Student: The target is an RNA polymerase sigma factor from Bacillota: MDVSSIADWLSLFFQGVEAVDHELTLLIKEARGGSEEAFSALVSRYKGQVFRHAYAMMNDRGEAEDVAQEAFVKAFYSLSKLDNDFAFVSWLTRIVSNLCYDRLKKNKKNKYVQMENLEQNSLRHSSSPIDSSNTKLIIQEAMKKLSFEHRSALVLRDVQGYSYEEISGILKIPIGTVKSRINTARGILKKELSRGDENE

The starting nanobody, numbered sequentially, is: QVQLAESGGGLVQPGGSLRLSCSASGGNGPIIDMGWYRQAPGKQRELVASILLFLRGATNYADSVKGRFTISRDNVEKRVYLEMNNLKPEDTAVYYCNAESFIDDYWGQGTQVTVSS

Predicted structure:
């Protein structure tokens, strides 16, 4: 009778997330209890993921850095509101998403100032772009054509790797809406990237 | 792009003290964390101490220096200090200032700390 093998399997199956994330769970608990050292460790651990999320949404390094910093500040002062330790990553992700929304909404209202700056820069002779066919640049321009709602769902799925169910919880929308937004966003990107290929 | 200016290294006897200073200048984005790493000959670079430059300035220390070293910051200048007390021969290393943004790590040139009679 292979009792240890069966017990190990059941332990992994029913407690695998807790067992795998034990260090993270303790860290989150300590931070919720007021440990600033624990919170500093959470910042170090998640700064890259938070920045990549913000950058994929904002497509501007400075805006993404500002969002990332503000997200951790809000997280620091709001950590006691977290319902359980296992929700930390999705909770932080929602803070980032909301900050991106607010900034994109504000930037939309301030576009007149940007137009004046472009004129002052004399069309911004953007380095005689000897080669502006950079694949990253093409993808980033295509991302800009997505609405906030489509871009947000796409980023959470295809950049951050969340499941449809996780995204539904983060964005507070039905799972059917998540699937629809992702499918539409991918369709728009495919069309924009095919347009780039046609110019070859 | 970000430049780090280190000072304060040197030769000291066991039990002595040194104070390291590092400032960050330049660059376009926020520096979120600063501190020191050290590397002794033949060993890997290891964290000594770090401090966040925002919020309340949470600190982190290597176990080997807790109680002997103290990191502090000047919020206005993006500057940090490492007060090193009760120095031991095993503290002998090149000490590198480190600054982190959300995307990049920046490193100083290093300053030698030698603890020897």
């Amino acid at each position: 009778m292979d009792v240890s093998s069966i017990a190990d399997w059941l332990s992994l199956f029913f407690q695998g997330v807790e067992a795998v994330d034990h260090e993270l769970t303790l860290l989150i608990k300590e931070a919720r209890g007021g440990s600033e050292e624990a919170f500093s460790a959470l910042v170090s651990r998640y700064k890259g993921q938070v920045f990549r999320h913000a950058y994929a949404m904002m497509n501007d390094r400075g805006e993404a850095e500002d969002v990332a910093q503000e997200a951790f500040v809000k997280a620091f002062y709001s950590l006691s509101k977290l319902d359980n330790d296992f929700a930390f990553v999705s909770w932080l992700t929602r803070i980032v998403s909301n900050l991106c929304y607010d900034r994109l909404k504000k930037n939309k209202k301030n576009k007149y100032v940007q137009m004046e700056n472009l004129e002052q820069n004399s069309l911004r002779h953007s380095s005689s772009p000897i080669d502006s066919s950079n694949t990253k640049l093409i993808i980033q321009e295509a991302m800009k054509k997505l609405s906030f709602e489509h871009r947000s769902a796409l980023v959470l799925r295809d950049v951050q790797g969340y499941s449809y169910e996780e995204i539904s919880g983060i964005l507070k929308i039905p799972i059917g809406t998540v699937k629809s937004r992702i499918n539409t966003a991918r369709g728009i990107l495919k069309k924009e990237l095919s347009r780039g290929d046609e110019n070859e | 792009q970000v430049q780090l200016a280190e000072s304060g290294g040197g030769l000291v006897q066991p039990g002595g003290s040194l104070r390291l200073s590092c400032s960050a200048s330049g660059g376009n984005g926020p520096i979120i964390d600063m501190g020191w790493y050290r590397q002794a000959p033949g060993k890997q670079r290891e964290l000594v101490a770090s401090i966040l430059l925002f919020l309340r300035g949470a600190t982190n220390y290597a176990d080997s220096v807790k109680g002997r070293f103290t990191i502090s910051r000047d919020n206005v200048e993006k500057r940090v200090y490492l007060e090193m007390n009760n120095l031991k021969p095993e503290d002998t290393a090149v000490y590198y200032c480190n600054a982190e943004s959300f995307i990049d790590d920046y490193w100083g040139q290093g300053t030698q700390v030698t603890v020897s009679s």

Tutor: Every structure and binding outcome here comes from computation, not measurement.

Student: The first trial is F54Y/D104E. True or false: this variant and the starting design bind about equally.

Tutor: False; predicted binding is far worse, with no reliable pose. The binder's Phe54, in CDR2, lies against target Phe72 and Val73, while its Asp104, in CDR3, pairs with target Arg61. The added hydroxyl or the longer acid might fit poorly, but this trial can't separate them.

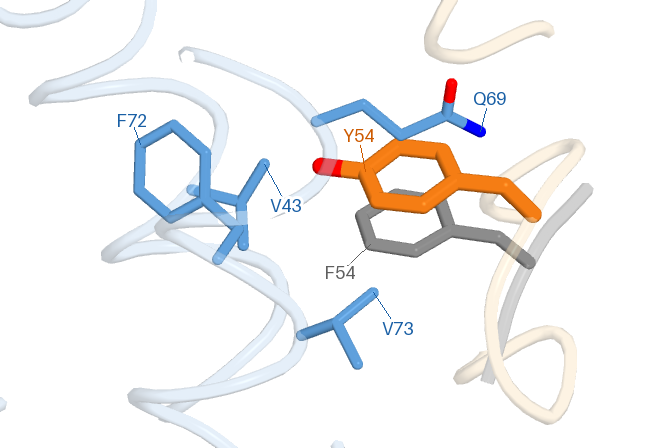
F54Y near target Val43, Gln69, Phe72 and Val73, with the old side chain gray, the new one orange and target residues blue. Throughout, dashed lines are the polar contacts of just the one model drawn; the text follows the consensus of the predictions, so the two can differ.

Student: Should I expect L55G to boost binding?

Tutor: No, expect a steep decline, with no dependable pose. Leu55 in CDR2 rests on the target's Phe39, Val73 and Phe76. Glycine has no side chain to cover that hydrophobic patch and may also loosen the loop.

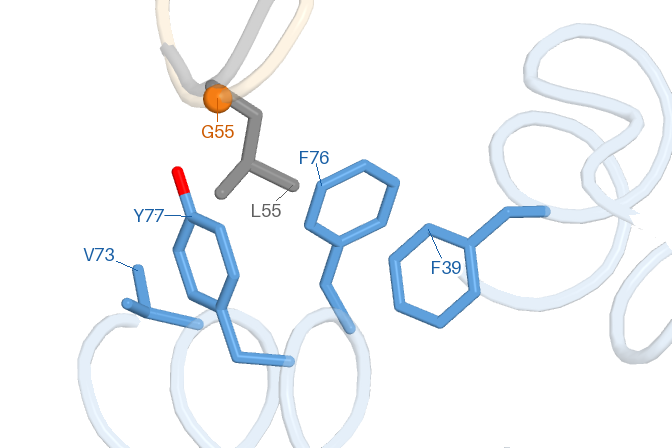
L55G laid onto the earlier pose, beside target Phe39, Val73, Phe76 and Tyr77.

Student: Sort E100D/D104W: stronger binder, weaker binder, or no change?

Tutor: Much weaker, as predicted, and the binder can't be placed confidently. Its CDR3 acids Glu100 and Asp104 form salt bridges with target Lys47 and Arg61, respectively. Shortening one and replacing the other with a bulky neutral ring could disrupt both pairings.

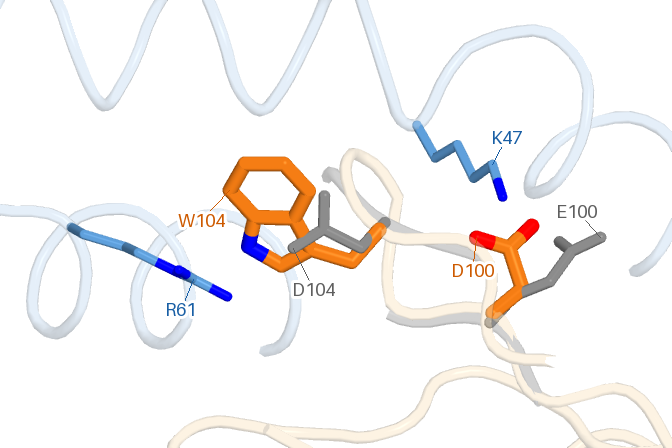
E100D/D104W laid onto the earlier pose, beside target Lys47 and Arg61.

Student: True or false: A58V leaves binding about the same.

Tutor: False; it is predicted to bind better and becomes the working design. Ala58 in CDR2 touches target Glu36; valine also reaches Phe76, plausibly extending the hydrophobic contact. The binder's Leu52 gains target Val43 and its Asn60 gains Glu37, though its Arg56 stops packing against Glu36.

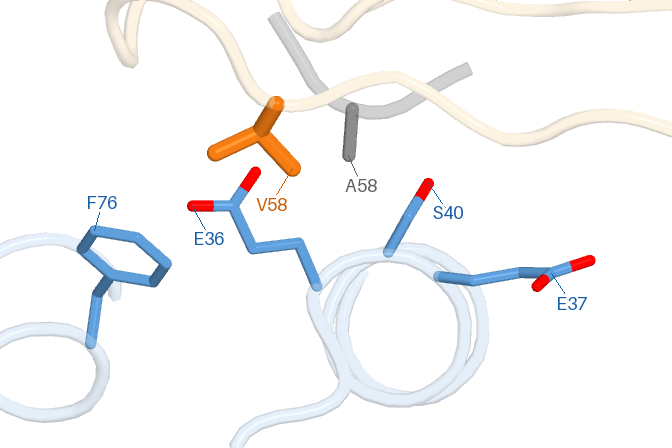
A58V with target Glu36, Glu37, Ser40 and Phe76.

Student: Does F54I improve on that?

Tutor: No, expect a decline. In the working design, Phe54 spans the target's Val43, Gln69, Phe72 and Val73. Isoleucine keeps only Gln69, suggesting that this site needs the ring's reach and shape as well as hydrophobicity.

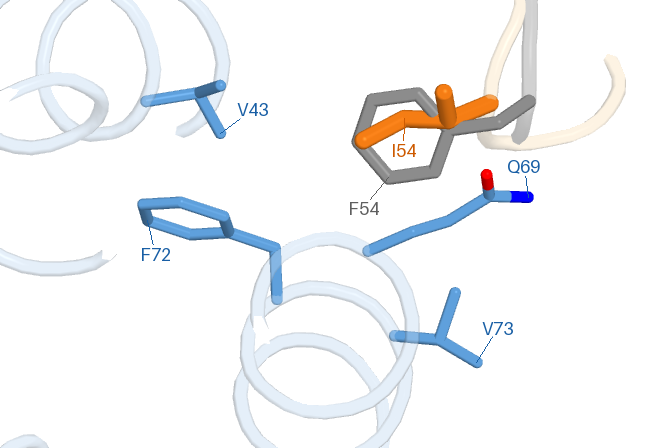
F54I with target Val43, Gln69, Phe72 and Val73.

Student: Where does N28Y/S50D fall: stronger, weaker or unchanged?

Tutor: Weaker, by prediction. Asn28 in CDR1 grazes target Arg61, and Ser50 in CDR2 grazes target Ser40. Neither replacement holds a contact, although the binder's Asp104 regains its bridge to Arg61. Such faint losses don't explain the drop well.

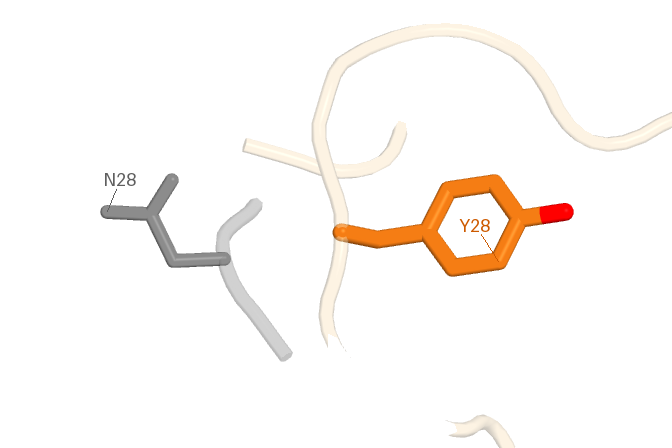
N28Y, with no target residue close enough to draw.

Student: S50P/L55V binds about as well as the working design. True or false?

Tutor: False; the prediction is far worse, without a trustworthy pose. Valine may be too short to replace Leu55 on the target's Phe39, Val73 and Phe76. Proline could also distort the binder's backbone at position 50, so the cause is unresolved.

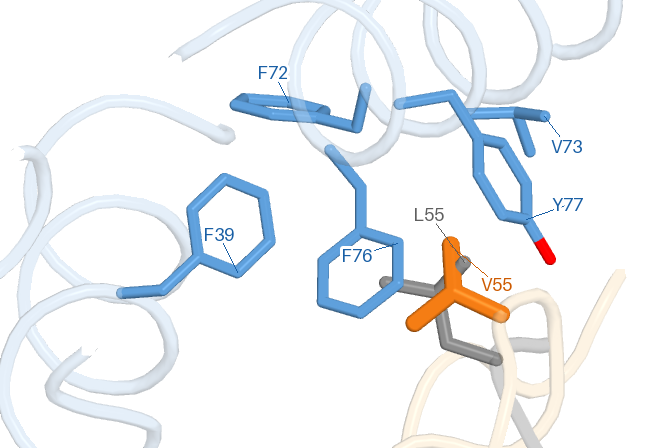
L55V with target Phe39, Phe72, Val73, Phe76 and Tyr77.

Student: Should N28L/G29Y strengthen binding?

Tutor: No, expect little change, so we leave it out. In CDR1, Leu28 loses a faint contact, while Tyr29 lies against target Arg61 and Glu65, where glycine only brushed Glu65. The binder's Asp104 bridges to Arg61, but its Pro30 leaves Glu65. Gains and losses may cancel.

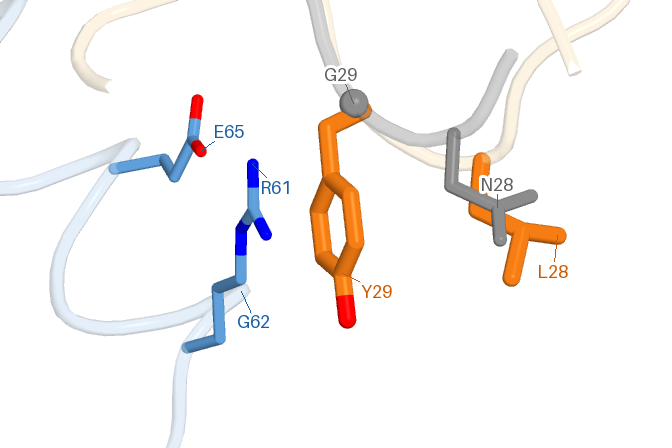
N28L/G29Y with target Arg61, Gly62 and Glu65.

Student: Which bin for P30R/I103M: stronger, weaker or no change?

Tutor: Much stronger in the prediction, and both mutations join the working design. Pro30 merely rests on target Glu65. Arg30 forms salt bridges with Glu65 and Asp66, a backbone hydrogen bond with Glu65 and a hydrogen bond with Gln69. In CDR3, Met103 keeps isoleucine's contact with target Phe51 and trades Arg61 for Arg52. A long cation suits that acidic patch, though the mutations share the credit.

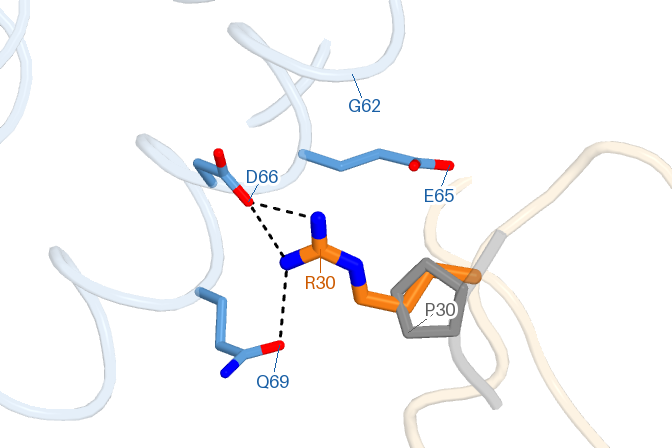
P30R with target Gly62, Glu65, Asp66 and Gln69.

Student: True or false: R30S/V58I roughly matches the new working design.

Tutor: False; modelled binding is worse. Ser30 hydrogen-bonds to target Glu65 but loses the salt bridges and the link to Gln69. Ile58 touches target Glu36 and Phe76 just as valine does, so losing arginine is the likelier cause.

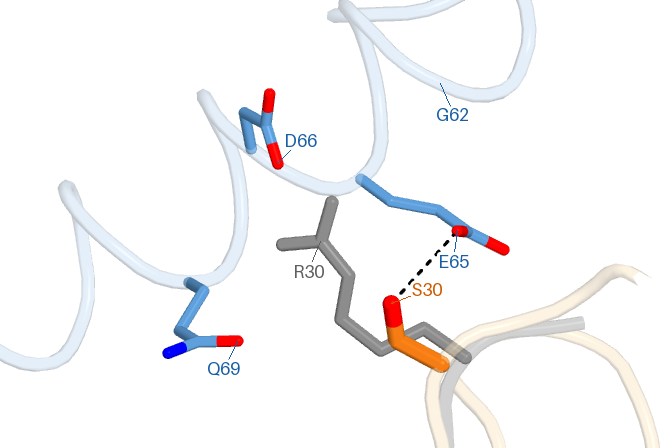
R30S with target Gly62, Glu65, Asp66 and Gln69.

Student: Would you expect a boost from T59Y/D104Y?

Tutor: No, predicted binding is about the same, and neither is kept. Position 59 in CDR2 bonds to target Glu36 through the backbone, which tyrosine preserves. Position 104 now only skims target Lys47, as aspartate or tyrosine, so it seems to have little to lose.

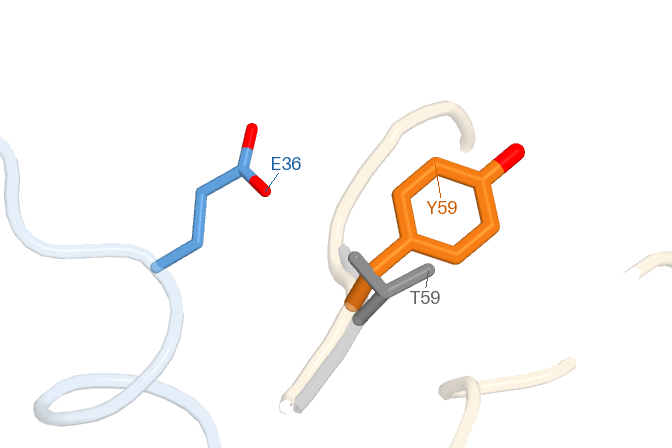
T59Y with target Glu36.

Student: Sort F102S: stronger, weaker or unchanged?

Tutor: Far weaker, as computed. Phe102 in CDR3 nestles among the target's Lys47, Phe51, Glu65, Ala68, Gln69 and Phe72. Small, polar serine retains only Phe51, presumably leaving that pocket largely empty.

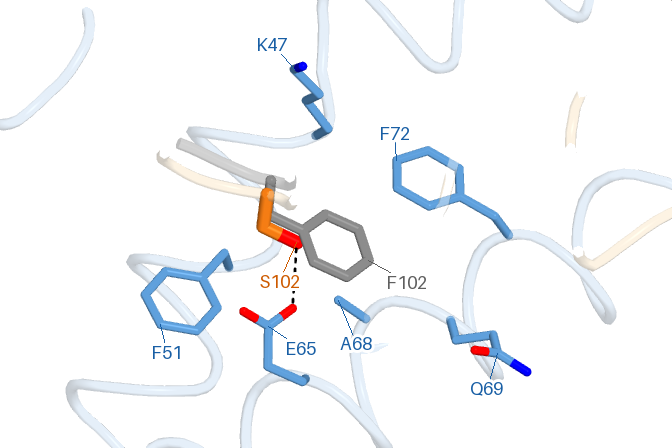
F102S with target Lys47, Phe51, Glu65, Ala68, Gln69 and Phe72.

Student: V58A/F102Y and the working design bind about equally. True or false?

Tutor: False; the variant is predicted to bind worse. Tyr102 keeps the pocket contacts and adds hydrogen bonds to target Gln69, while Ala58 loses target Phe76. The binder's Arg56 picks up Glu36 and Phe76, but its Arg30 loses packing on Glu65 and the bond to Gln69, and its Leu52 leaves Val43. Undoing the helpful A58V may explain the decline, so tyrosine's own effect is uncertain.

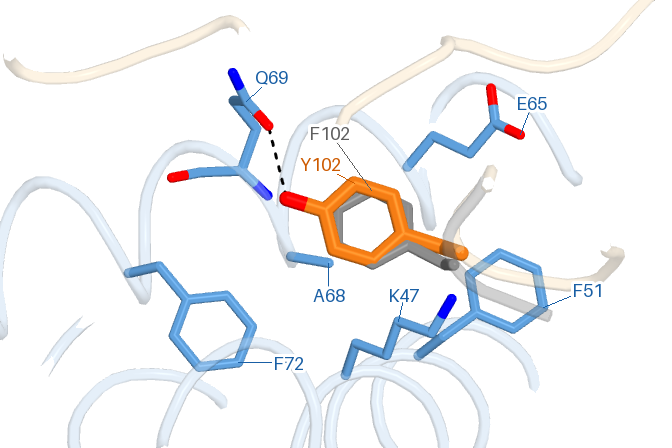
F102Y with target Lys47, Phe51, Glu65, Ala68, Gln69 and Phe72.

Student: Is R30S/L52K likely to help?

Tutor: No, expect a large decline. Ser30 keeps only the backbone bond to target Glu65. Leu52 in CDR2 sits on target Phe39 and Val43; lysine gives up Phe39 and hydrogen-bonds to Ser40 and Ser44. The binder's Ile32 also loses Lys47, and its Met103 loses Arg52. A charge beside the hydrophobic patch probably compounds the loss of arginine.

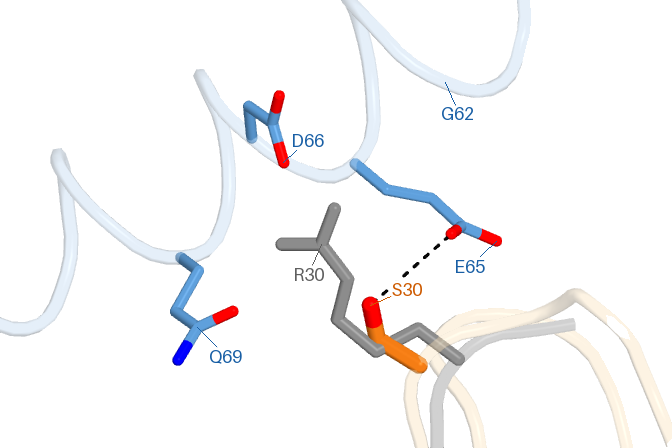
R30S with target Gly62, Glu65, Asp66 and Gln69.

Student: How would you sort N28R/D105S: stronger, weaker or no change?

Tutor: Stronger, by prediction, so both enter the working design. Asn28 only brushes target Arg61 and Glu65, and Arg28 puts a like charge near Arg61. In CDR3, Ser105 gives up aspartate's salt bridge with target Lys47. These contacts don't explain the gain.

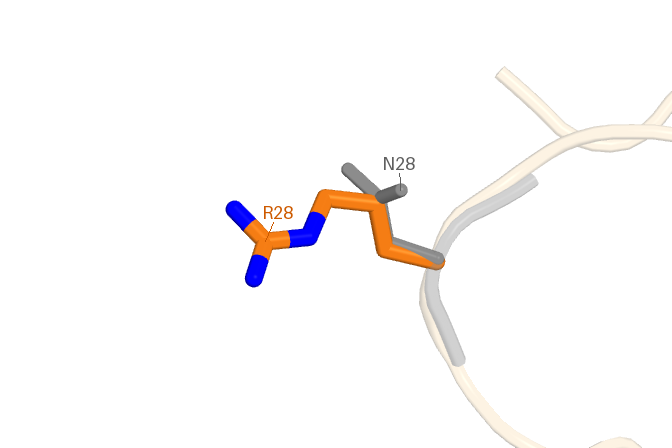
N28R, with no target residue near enough to draw.

Student: True or false: I32P/F102L makes little difference.

Tutor: False; computed binding is far worse, and no convincing pose emerges. Ile32 in CDR1 leans on target Lys47, and Phe102 fills the neighbouring pocket. Proline may bend the loop, and leucine may fill the pocket less well than a ring; either could be responsible.

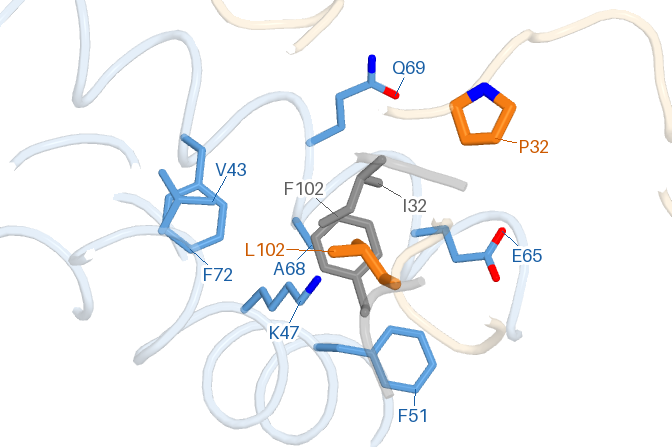
I32P/F102L with target Val43, Lys47, Phe51, Glu65, Ala68, Gln69 and Phe72.

Student: Should I expect T59S to improve binding?

Tutor: No, expect essentially no change, so threonine stays. Ser59 loses the backbone bond to target Glu36 and only grazes Glu36 and Glu37, while the binder's Phe54 gains Val43. That bond appears dispensable, or the new packing offsets it.

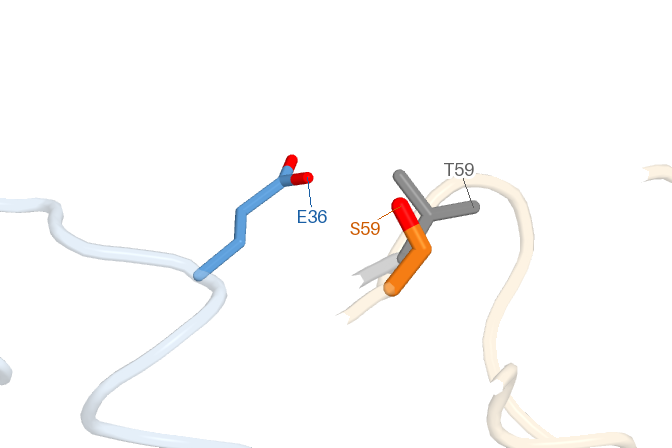
T59S with target Glu36.

Student: Which design is best overall?

Tutor: The one carrying N28R/P30R/A58V/I103M/D105S, predicted to bind far better than the start and with a confidently modelled interface: QVQLAESGGGLVQPGGSLRLSCSASGGRGRIIDMGWYRQAPGKQRELVASILLFLRGVTNYADSVKGRFTISRDNVEKRVYLEMNNLKPEDTAVYYCNAESFMDSYWGQGTQVTVSS

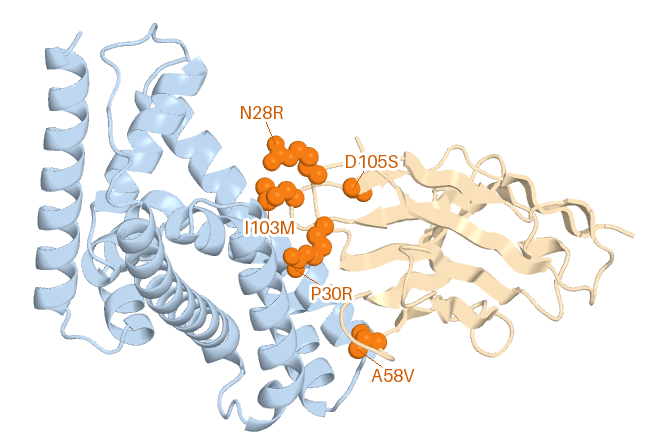
The whole final complex, with the target pale blue, the binder pale orange and side chains that differ from the start as orange spheres.

Student: So what does this target want from a binder?

Tutor: The predictions favor hydrophobic coverage of its helices, with complementary charges alongside. The clearest evidence supports the binder's Phe102 in the pocket between target Phe51 and Phe72, Phe54 against Phe72 and Val73, Leu55 on Phe39, Val73 and Phe76, and Val58 reaching Phe76.

Paired mutations also favor a long positive side chain at binder position 30, facing target Glu65 and Asp66, and a nonpolar one at 52, against Phe39 and Val43. The best design keeps Glu100 paired with target Lys47 and Met103 on Phe51, though neither is tested alone. Binder positions 59 and 104 look tolerant in the improved designs.

The predictions argue against shrinking the hydrophobic anchors and, less certainly, against a charge at binder position 50 or 52 or proline at 32 or 50. Extra hydrogen bonds alone are no assurance of better predicted binding.